Side-chain replacements in a minibinder against dihydroneopterin aldolase

The target is dihydroneopterin aldolase from candidate division MSBL1.

Target sequence: MPKNPQEDPAKEHFDSNTTDRERAIFEGAITLGAIYHQFVGAPIHDPKVLERAMEKTATAQPFTESAEVKITSDSGKKEPPYEYPELTGKMLEIGILAKYGEAQVELGMQYVPELDYPLMFIKTLNP

Starting binder sequence: SSDDEKKILAEIYIQFIKDLYNAIPRLKNGEDDDPDDTDEEKESIIIALKYVKKIWIEKLIKLLQ

The predicted pose of the binder on its target:
Amino acid sequence: MPKNPQEDPAKEHFDSNTTDRERAIFEGAITLGAIYHQFVGAPIHDPKVLERAMEKTATAQPFTESAEVKITSDSGKKEPPYEYPELTGKMLEIGILAKYGEAQVELGMQYVPELDYPLMFIKTLNP
Amino acid sequence: SSDDEKKILAEIYIQFIKDLYNAIPRLKNGEDDDPDDTDEEKESIIIALKYVKKIWIEKLIKLLQ
Repeated sequence: MPKNPQEDPAKEHFDSNTTDRERAIFEGAITLGAIYHQFVGAPIHDPKVLERAMEKTATAQPFTESAEVKITSDSGKKEPPYEYPELTGKMLEIGILAKYGEAQVELGMQYVPELDYPLMFIKTLNP
Repeated sequence: SSDDEKKILAEIYIQFIKDLYNAIPRLKNGEDDDPDDTDEEKESIIIALKYVKKIWIEKLIKLLQ
């Protein structure tokens, strides 16, 4: 997959006024939303392995430079064998570093108890 | 309509399966590898990815029944 604007055959489909920063935000947000929804509901056999699996899925996407996933699970106390806890948004913190051209942005996800919501947000523009 | 909703969900599930399908060979081929990953770590990650892919394949089959 392409890694920069000169190698990006999809660029012609975007509005010509789209900045590199806007493209990086778009790509990072798509990656973040995708891995969240792909993995929520998966059994947590080993939280560290699942964190890595999510990170590898994210970095396989175009323009995702790196990803960091943290799973915090109260159910470290195991249910009976073969009934593993399932991943929820409350357990997740995600960071995505997206790059397009010279633009870098960080996208984040964190459960916000006050909102009762797994909030996805722009963490840093120009890190 | 319920048929339109089913089509939208199926497209989403298929995209999730494709994303997972793409990540696995990148690990096996070393294309998306951290050089510090051990063979045991890569194997464990691949097993987890295949398991999640299986979940989405099963959801897709159930949706289309």

All structures and binding outcomes described here are predicted by computation, and none has been measured.

1. The starting binder serves as the first template. I45V shortens Ile45, which lies in its second helix and rests against target Arg52 and Ala53. The mutant ranks worse and is set aside. Valine keeps both partners and also touches target Val49, so the contacts alone do not explain the decline. The smaller side chain may fill the space less snugly.

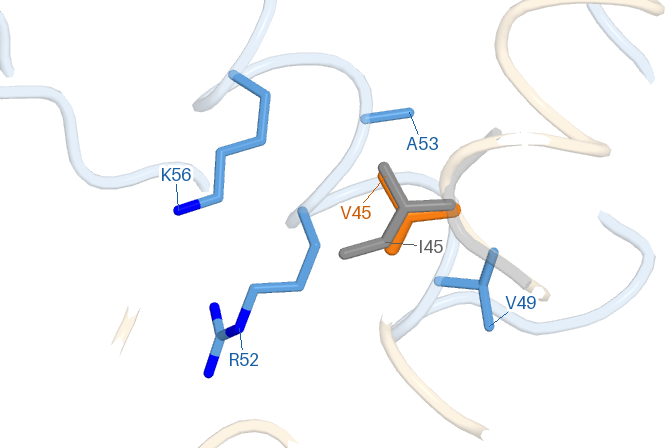
The I45V site, with the old side chain in gray, the new one in orange, and target Val49, Arg52, Ala53 and Lys56 in blue. Each close-up shows one of several predicted models, with close polar atoms joined by dashes; the discussion ignores those that don't recur across predictions.

2. F16W enlarges the ring of Phe16, a residue of the binder's first helix that leans on target His37 and Gln38. This ranks worse than the template. Tryptophan retains those contacts and adds a backbone hydrogen bond to Gln38, while binder Asp19 meets target Gln61 and binder Asp32 forms a salt bridge with target Lys56. Added contacts evidently need not mean a better fit, and the fused ring may be awkward to accommodate.

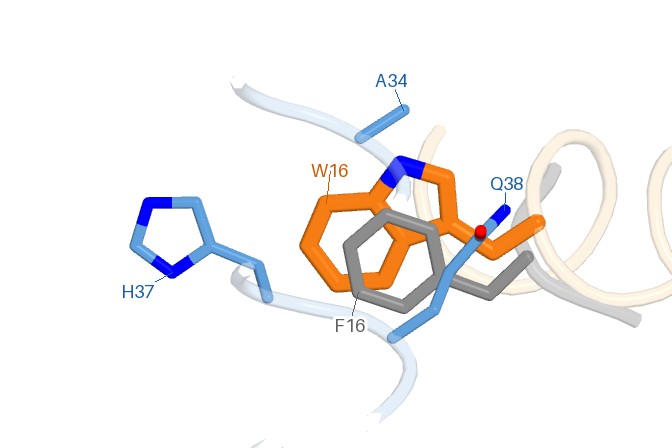
F16W beside target Ala34, His37 and Gln38.

3. I45Y puts a phenol ring where binder Ile45 meets target Arg52 and Ala53. The ranking is far worse, and the binder can no longer be placed on the target with confidence. Taken with the valine result, this suggests a site suited to an aliphatic side chain of about isoleucine's size.

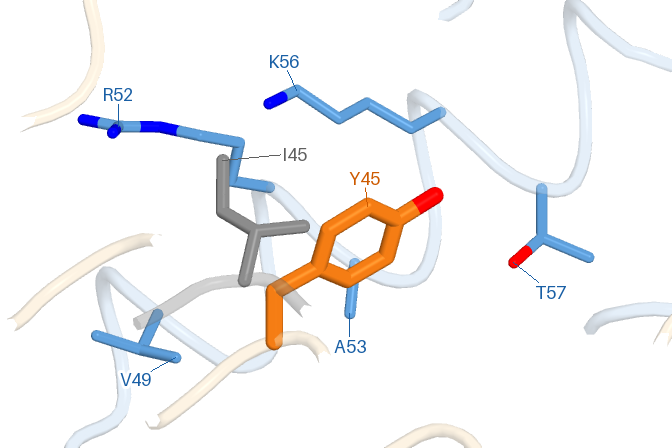
I45Y with target Val49, Arg52, Ala53, Lys56 and Thr57.

4. In the binder's first helix, D19E lengthens Asp19, a hydrogen-bond partner of target Gln38, by one methylene group. The mutant ranks far worse. No reliable model of the complex emerges, but since the charge is conserved, the reach of the carboxylate probably matters.

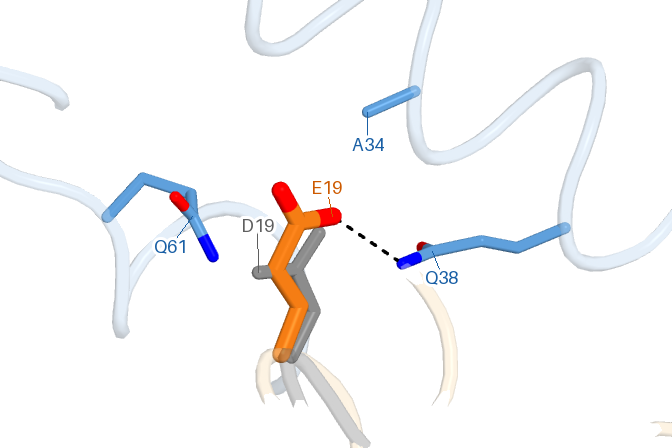
D19E near target Ala34, Gln38 and Gln61.

5. L20E introduces an acid at Leu20, where the binder's first helix presses against target Phe39. It ranks worse, and its bound arrangement is uncertain. A likely cause is the cost of stripping water from a carboxylate to set it beside a nonpolar ring.

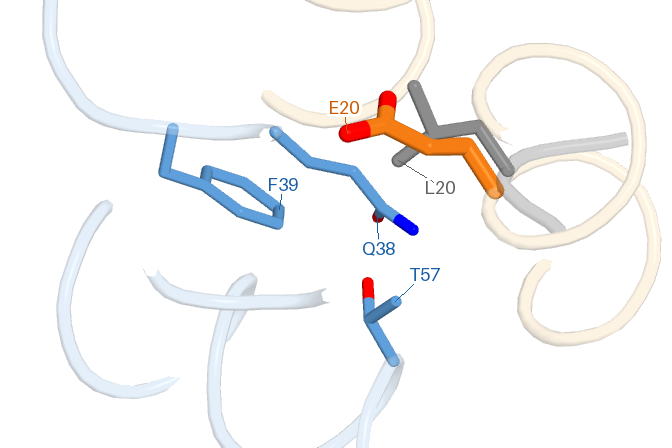
L20E alongside target Gln38, Phe39 and Thr57.

6. F16K exchanges the binder ring lying against target His37 and Gln38 for a flexible, positively charged chain. This mutant ranks far worse and finds no convincing position on the target. Lysine presumably cannot supply the flat packing surface of phenylalanine.

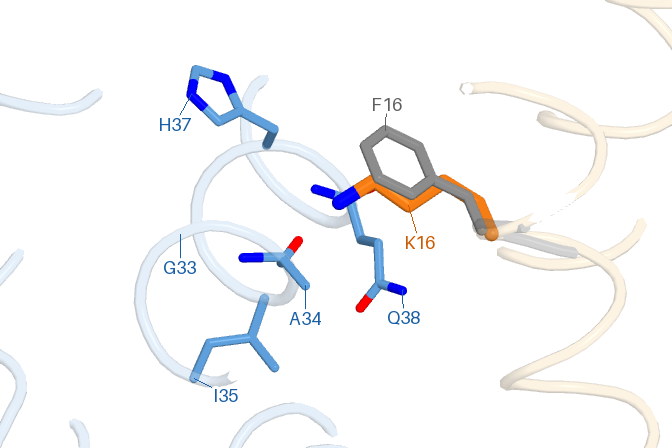
F16K laid onto the template's pose, with target residues including Ala34, His37 and Gln38.

7. F16H/D19H/W56Q alters three binder residues around target Gln38. Phe16 lies against it and neighbouring His37, Asp19 hydrogen-bonds to it, and Trp56 of the second helix both touches it and bonds to its backbone. The combination ranks far worse, with no dependable bound structure. Disruption of this cluster is a plausible cause, although the share of each replacement is unknown.

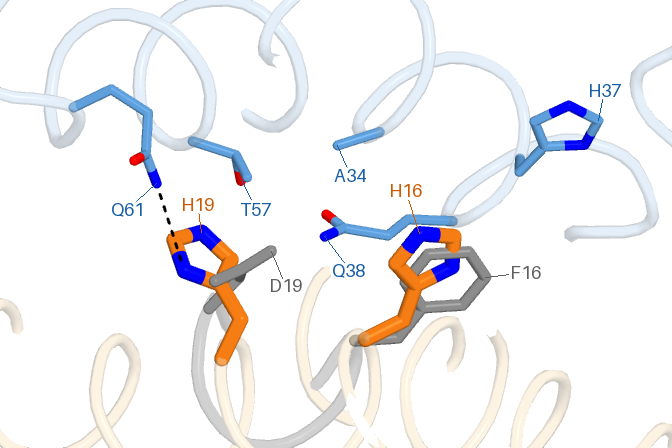
D19H and F16H amid target Ala34, His37, Gln38, Thr57 and Gln61.

8. L20V/L27F/Y51Q spans both binder helices. In the template, Leu20 touches target Phe39, Leu27 lies along target Lys56, and Tyr51 covers target Pro43 and His45. The result ranks worse, and the model is too uncertain to reveal new contacts. Lost packing surface at positions 20 and 51, or extra bulk at 27, could be responsible.

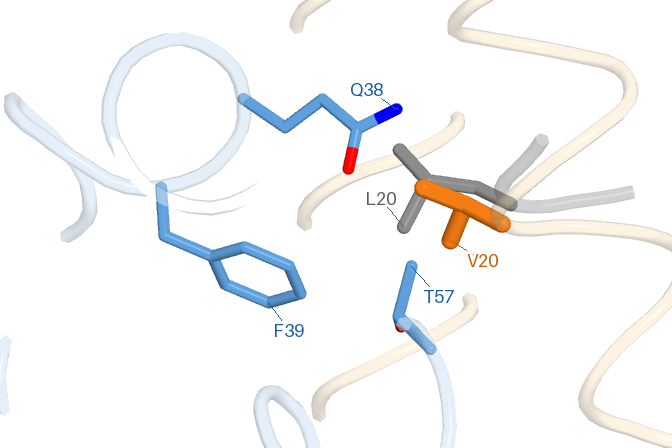
The L20V replacement with target Gln38, Phe39 and Thr57.

9. S44V places a branched, nonpolar side chain at Ser44, which adjoins target Val49 from the binder's second helix. The mutant ranks far worse, leaving the binding geometry unresolved. Although valine matches its neighbour chemically, there may be room only for a small residue, and branching close to the backbone is also unfavorable in a helix.

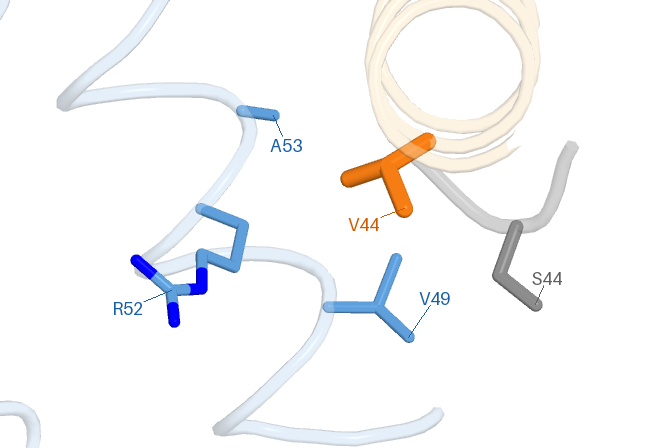
S44V next to target Val49, Arg52 and Ala53.

10. Farther along that helix, L49S substitutes a small polar residue for the leucine that meets target Ala53. It ranks far worse and yields no trustworthy complex. Leucine probably covers the alanine's methyl group with a nonpolar surface that serine cannot provide.

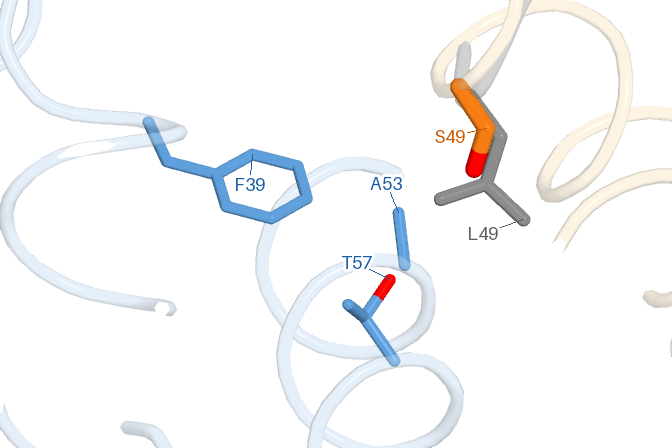
L49S with target Phe39, Ala53 and Thr57.

11. D32N neutralizes Asp32, a binder loop residue hydrogen-bonded to target Thr59. The amide version ranks worse. Asn32 keeps that bond, nestles against Thr59 and makes backbone-mediated hydrogen bonds with target Lys56, while binder Arg26 gains a bond to the backbone of target Ala60. These additions may fail to offset the loss of negative charge near Lys56.

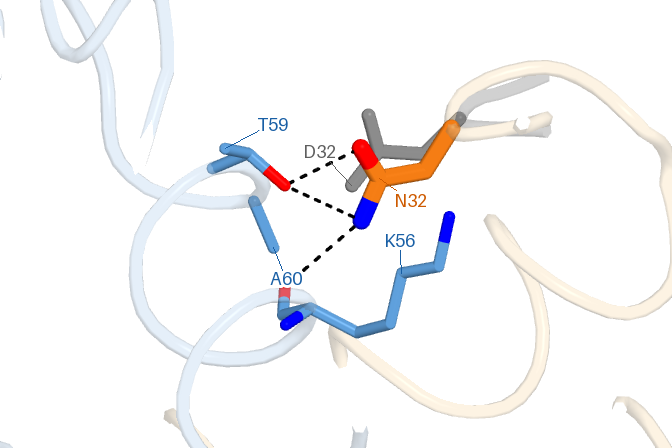
D32N near target Lys56, Thr59 and Ala60.

12. F16Y adds a hydroxyl to binder Phe16, the ring against target His37 and Gln38. The ranking is essentially unchanged, and the template keeps phenylalanine. Tyrosine has the same partners. Set beside tryptophan and lysine, it points to a preference for a single six-membered aromatic ring.

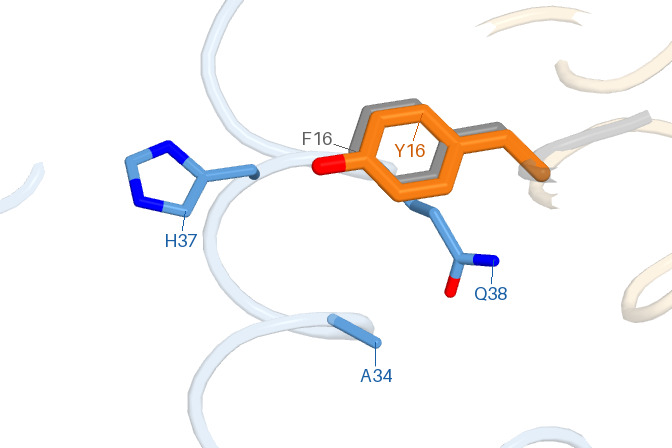
F16Y beside target Ala34, His37 and Gln38.

13. D19E/Y51M/W56T replaces binder Asp19 and Trp56, both hydrogen-bonded to target Gln38, along with binder Tyr51, which lies over target Pro43 and His45. The mutant ranks far worse and lacks a credible docking arrangement. D19E alone causes a large decline, so little can be inferred about its companions.

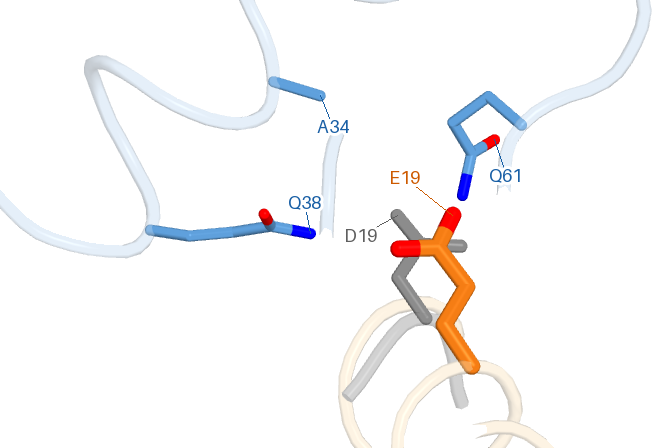
D19E laid onto the template's pose, near target Ala34, Gln38 and Gln61.

14. L20F brings an aromatic ring to binder Leu20, the neighbour of target Phe39. This mutant ranks better and becomes the template. Phe20 contacts target Gln38 as well as Phe39. Elsewhere, binder Phe16 gains a backbone hydrogen bond to Gln38, and binder Asp32 settles against target Lys56 in a salt bridge. The broader nonpolar side chain appears to fill this patch more fully, consistent with the poor showing of glutamate.

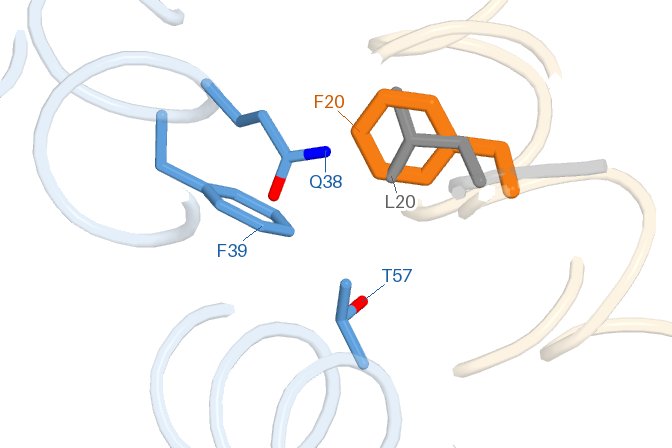
L20F alongside target Gln38, Phe39 and Thr57.

15. On the Phe20 template, K28E reverses the charge of Lys28, a first-helix residue with no persistent target contact. The mutant ranks about level and is not adopted. Glutamate likewise finds no lasting partner. The newly gained contacts of binder Phe16 and Asp32 disappear, which suggests that they are not the main source of the benefit from L20F.

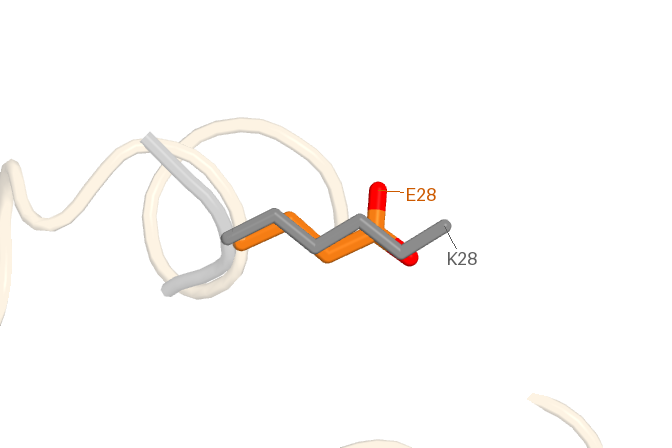
K28E, with no target residue near enough to be drawn.

16. R26Q removes the charge from Arg26, which reaches target Ala60 from the binder's first helix. A worse ranking follows, and arginine stays. Gln26 still touches Ala60, and binder Phe20 additionally meets target Thr57, so the contacts offer no clear explanation.

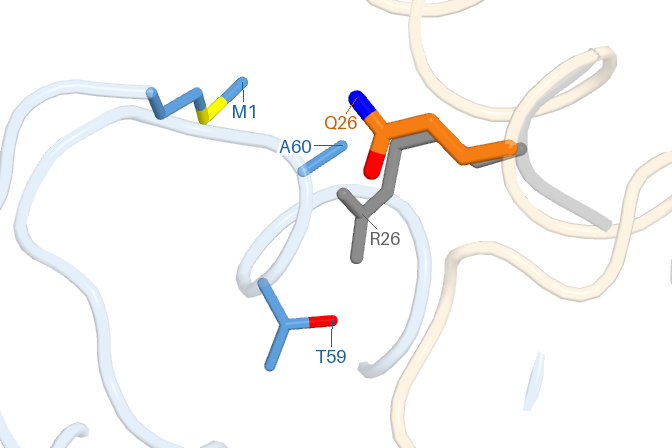
R26Q with target Met1, Thr59 and Ala60.

17. N22L/D36S/Y51L changes the binder's first helix, loop and second helix, respectively. Neither Asn22 nor Asp36 engages the target consistently, whereas Tyr51 rests on target Pro43 and His45. The mutant ranks better, and all three replacements join Phe20 in the template. Leu22 now reaches target Ala60, Ser36 just grazes target Arg52, and Leu51 keeps Pro43 but loses His45. The new nonpolar contact at position 22 may contribute, but no single replacement can be credited.

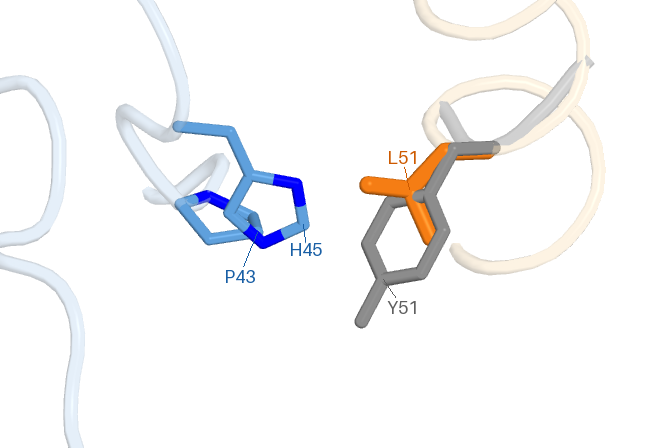
The Y51L replacement beside target Pro43 and His45.

18. P25S replaces a proline in the binder's first helix that has no sustained contact with the target. The mutant ranks better and is kept as the template. Ser25 has no regular partner either, but contacts shift elsewhere. Binder Phe20 reaches target Thr57, binder Ile55 takes over from Leu51 against target Pro43, and binder Phe16 loses its backbone hydrogen bond to target Gln38. Because proline lacks the amide hydrogen used in helical bonding, removing it may relax the helix and let the binder seat differently.

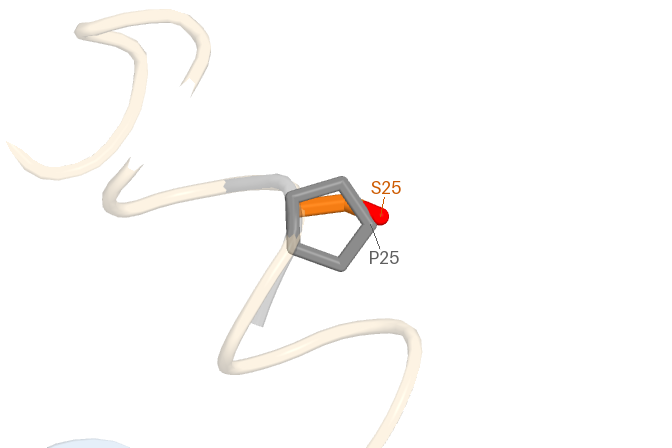
P25S, with no target residue within drawing distance.

The best design overall carries L20F/N22L/P25S/D36S/Y51L. It ranks far better than the starting binder, and its interface is predicted with confidence.

Final binder sequence: SSDDEKKILAEIYIQFIKDFYLAISRLKNGEDDDPSDTDEEKESIIIALKLVKKIWIEKLIKLLQ

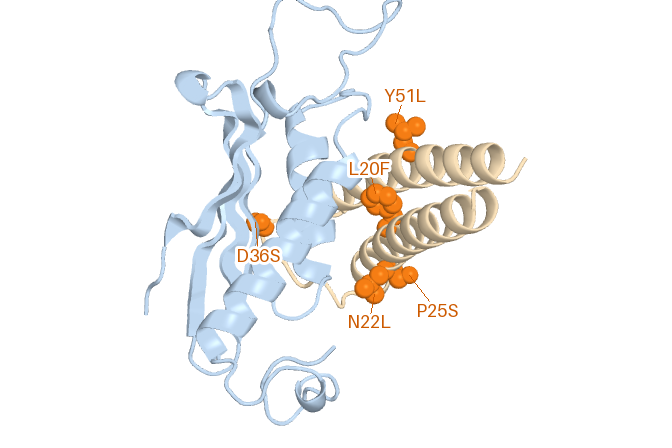
The whole final complex, with the target in pale blue, the binder in pale orange and the side chains that differ from the start as orange spheres.

Against this target, the predictions favor a binder that surrounds Gln38 and Phe39 with aromatic rings and well-placed hydrogen bonds. That means phenylalanine or tyrosine at binder position 16, phenylalanine at 20, and the short carboxylate of Asp19, which bonds to target Gln38 and Gln61 in the final model. Binder Trp56 and Val52 complete this patch, although Trp56 is replaced only in combinations and Val52 is untested.

Along the target helix bearing Val49 and Ala53, the favored binder residues are a small serine at 44 and aliphatic isoleucine and leucine at 45 and 49. The positive charges of target Arg52 and Lys56 are met by an acidic binder loop, with Asp32 pairing with Lys56, and Asp34 and Asp37 with both. Of these acids, only Asp32 is tested directly. Around this core, binder Leu22 and Arg26 cover target Ala60, binder Leu27 lies along target Lys56, and binder Ile55 meets target Pro43. Serine is preferred to proline at binder position 25, apparently through an indirect effect.

The replacements most damaging to predicted binding are lysine at binder position 16, a longer acid at 19, valine at 44, tyrosine at 45 and serine at 49. The predictions also disfavor, less severely, tryptophan at 16, an acid at 20, glutamine at 26, a neutral amide at 32 and the shorter valine at 45.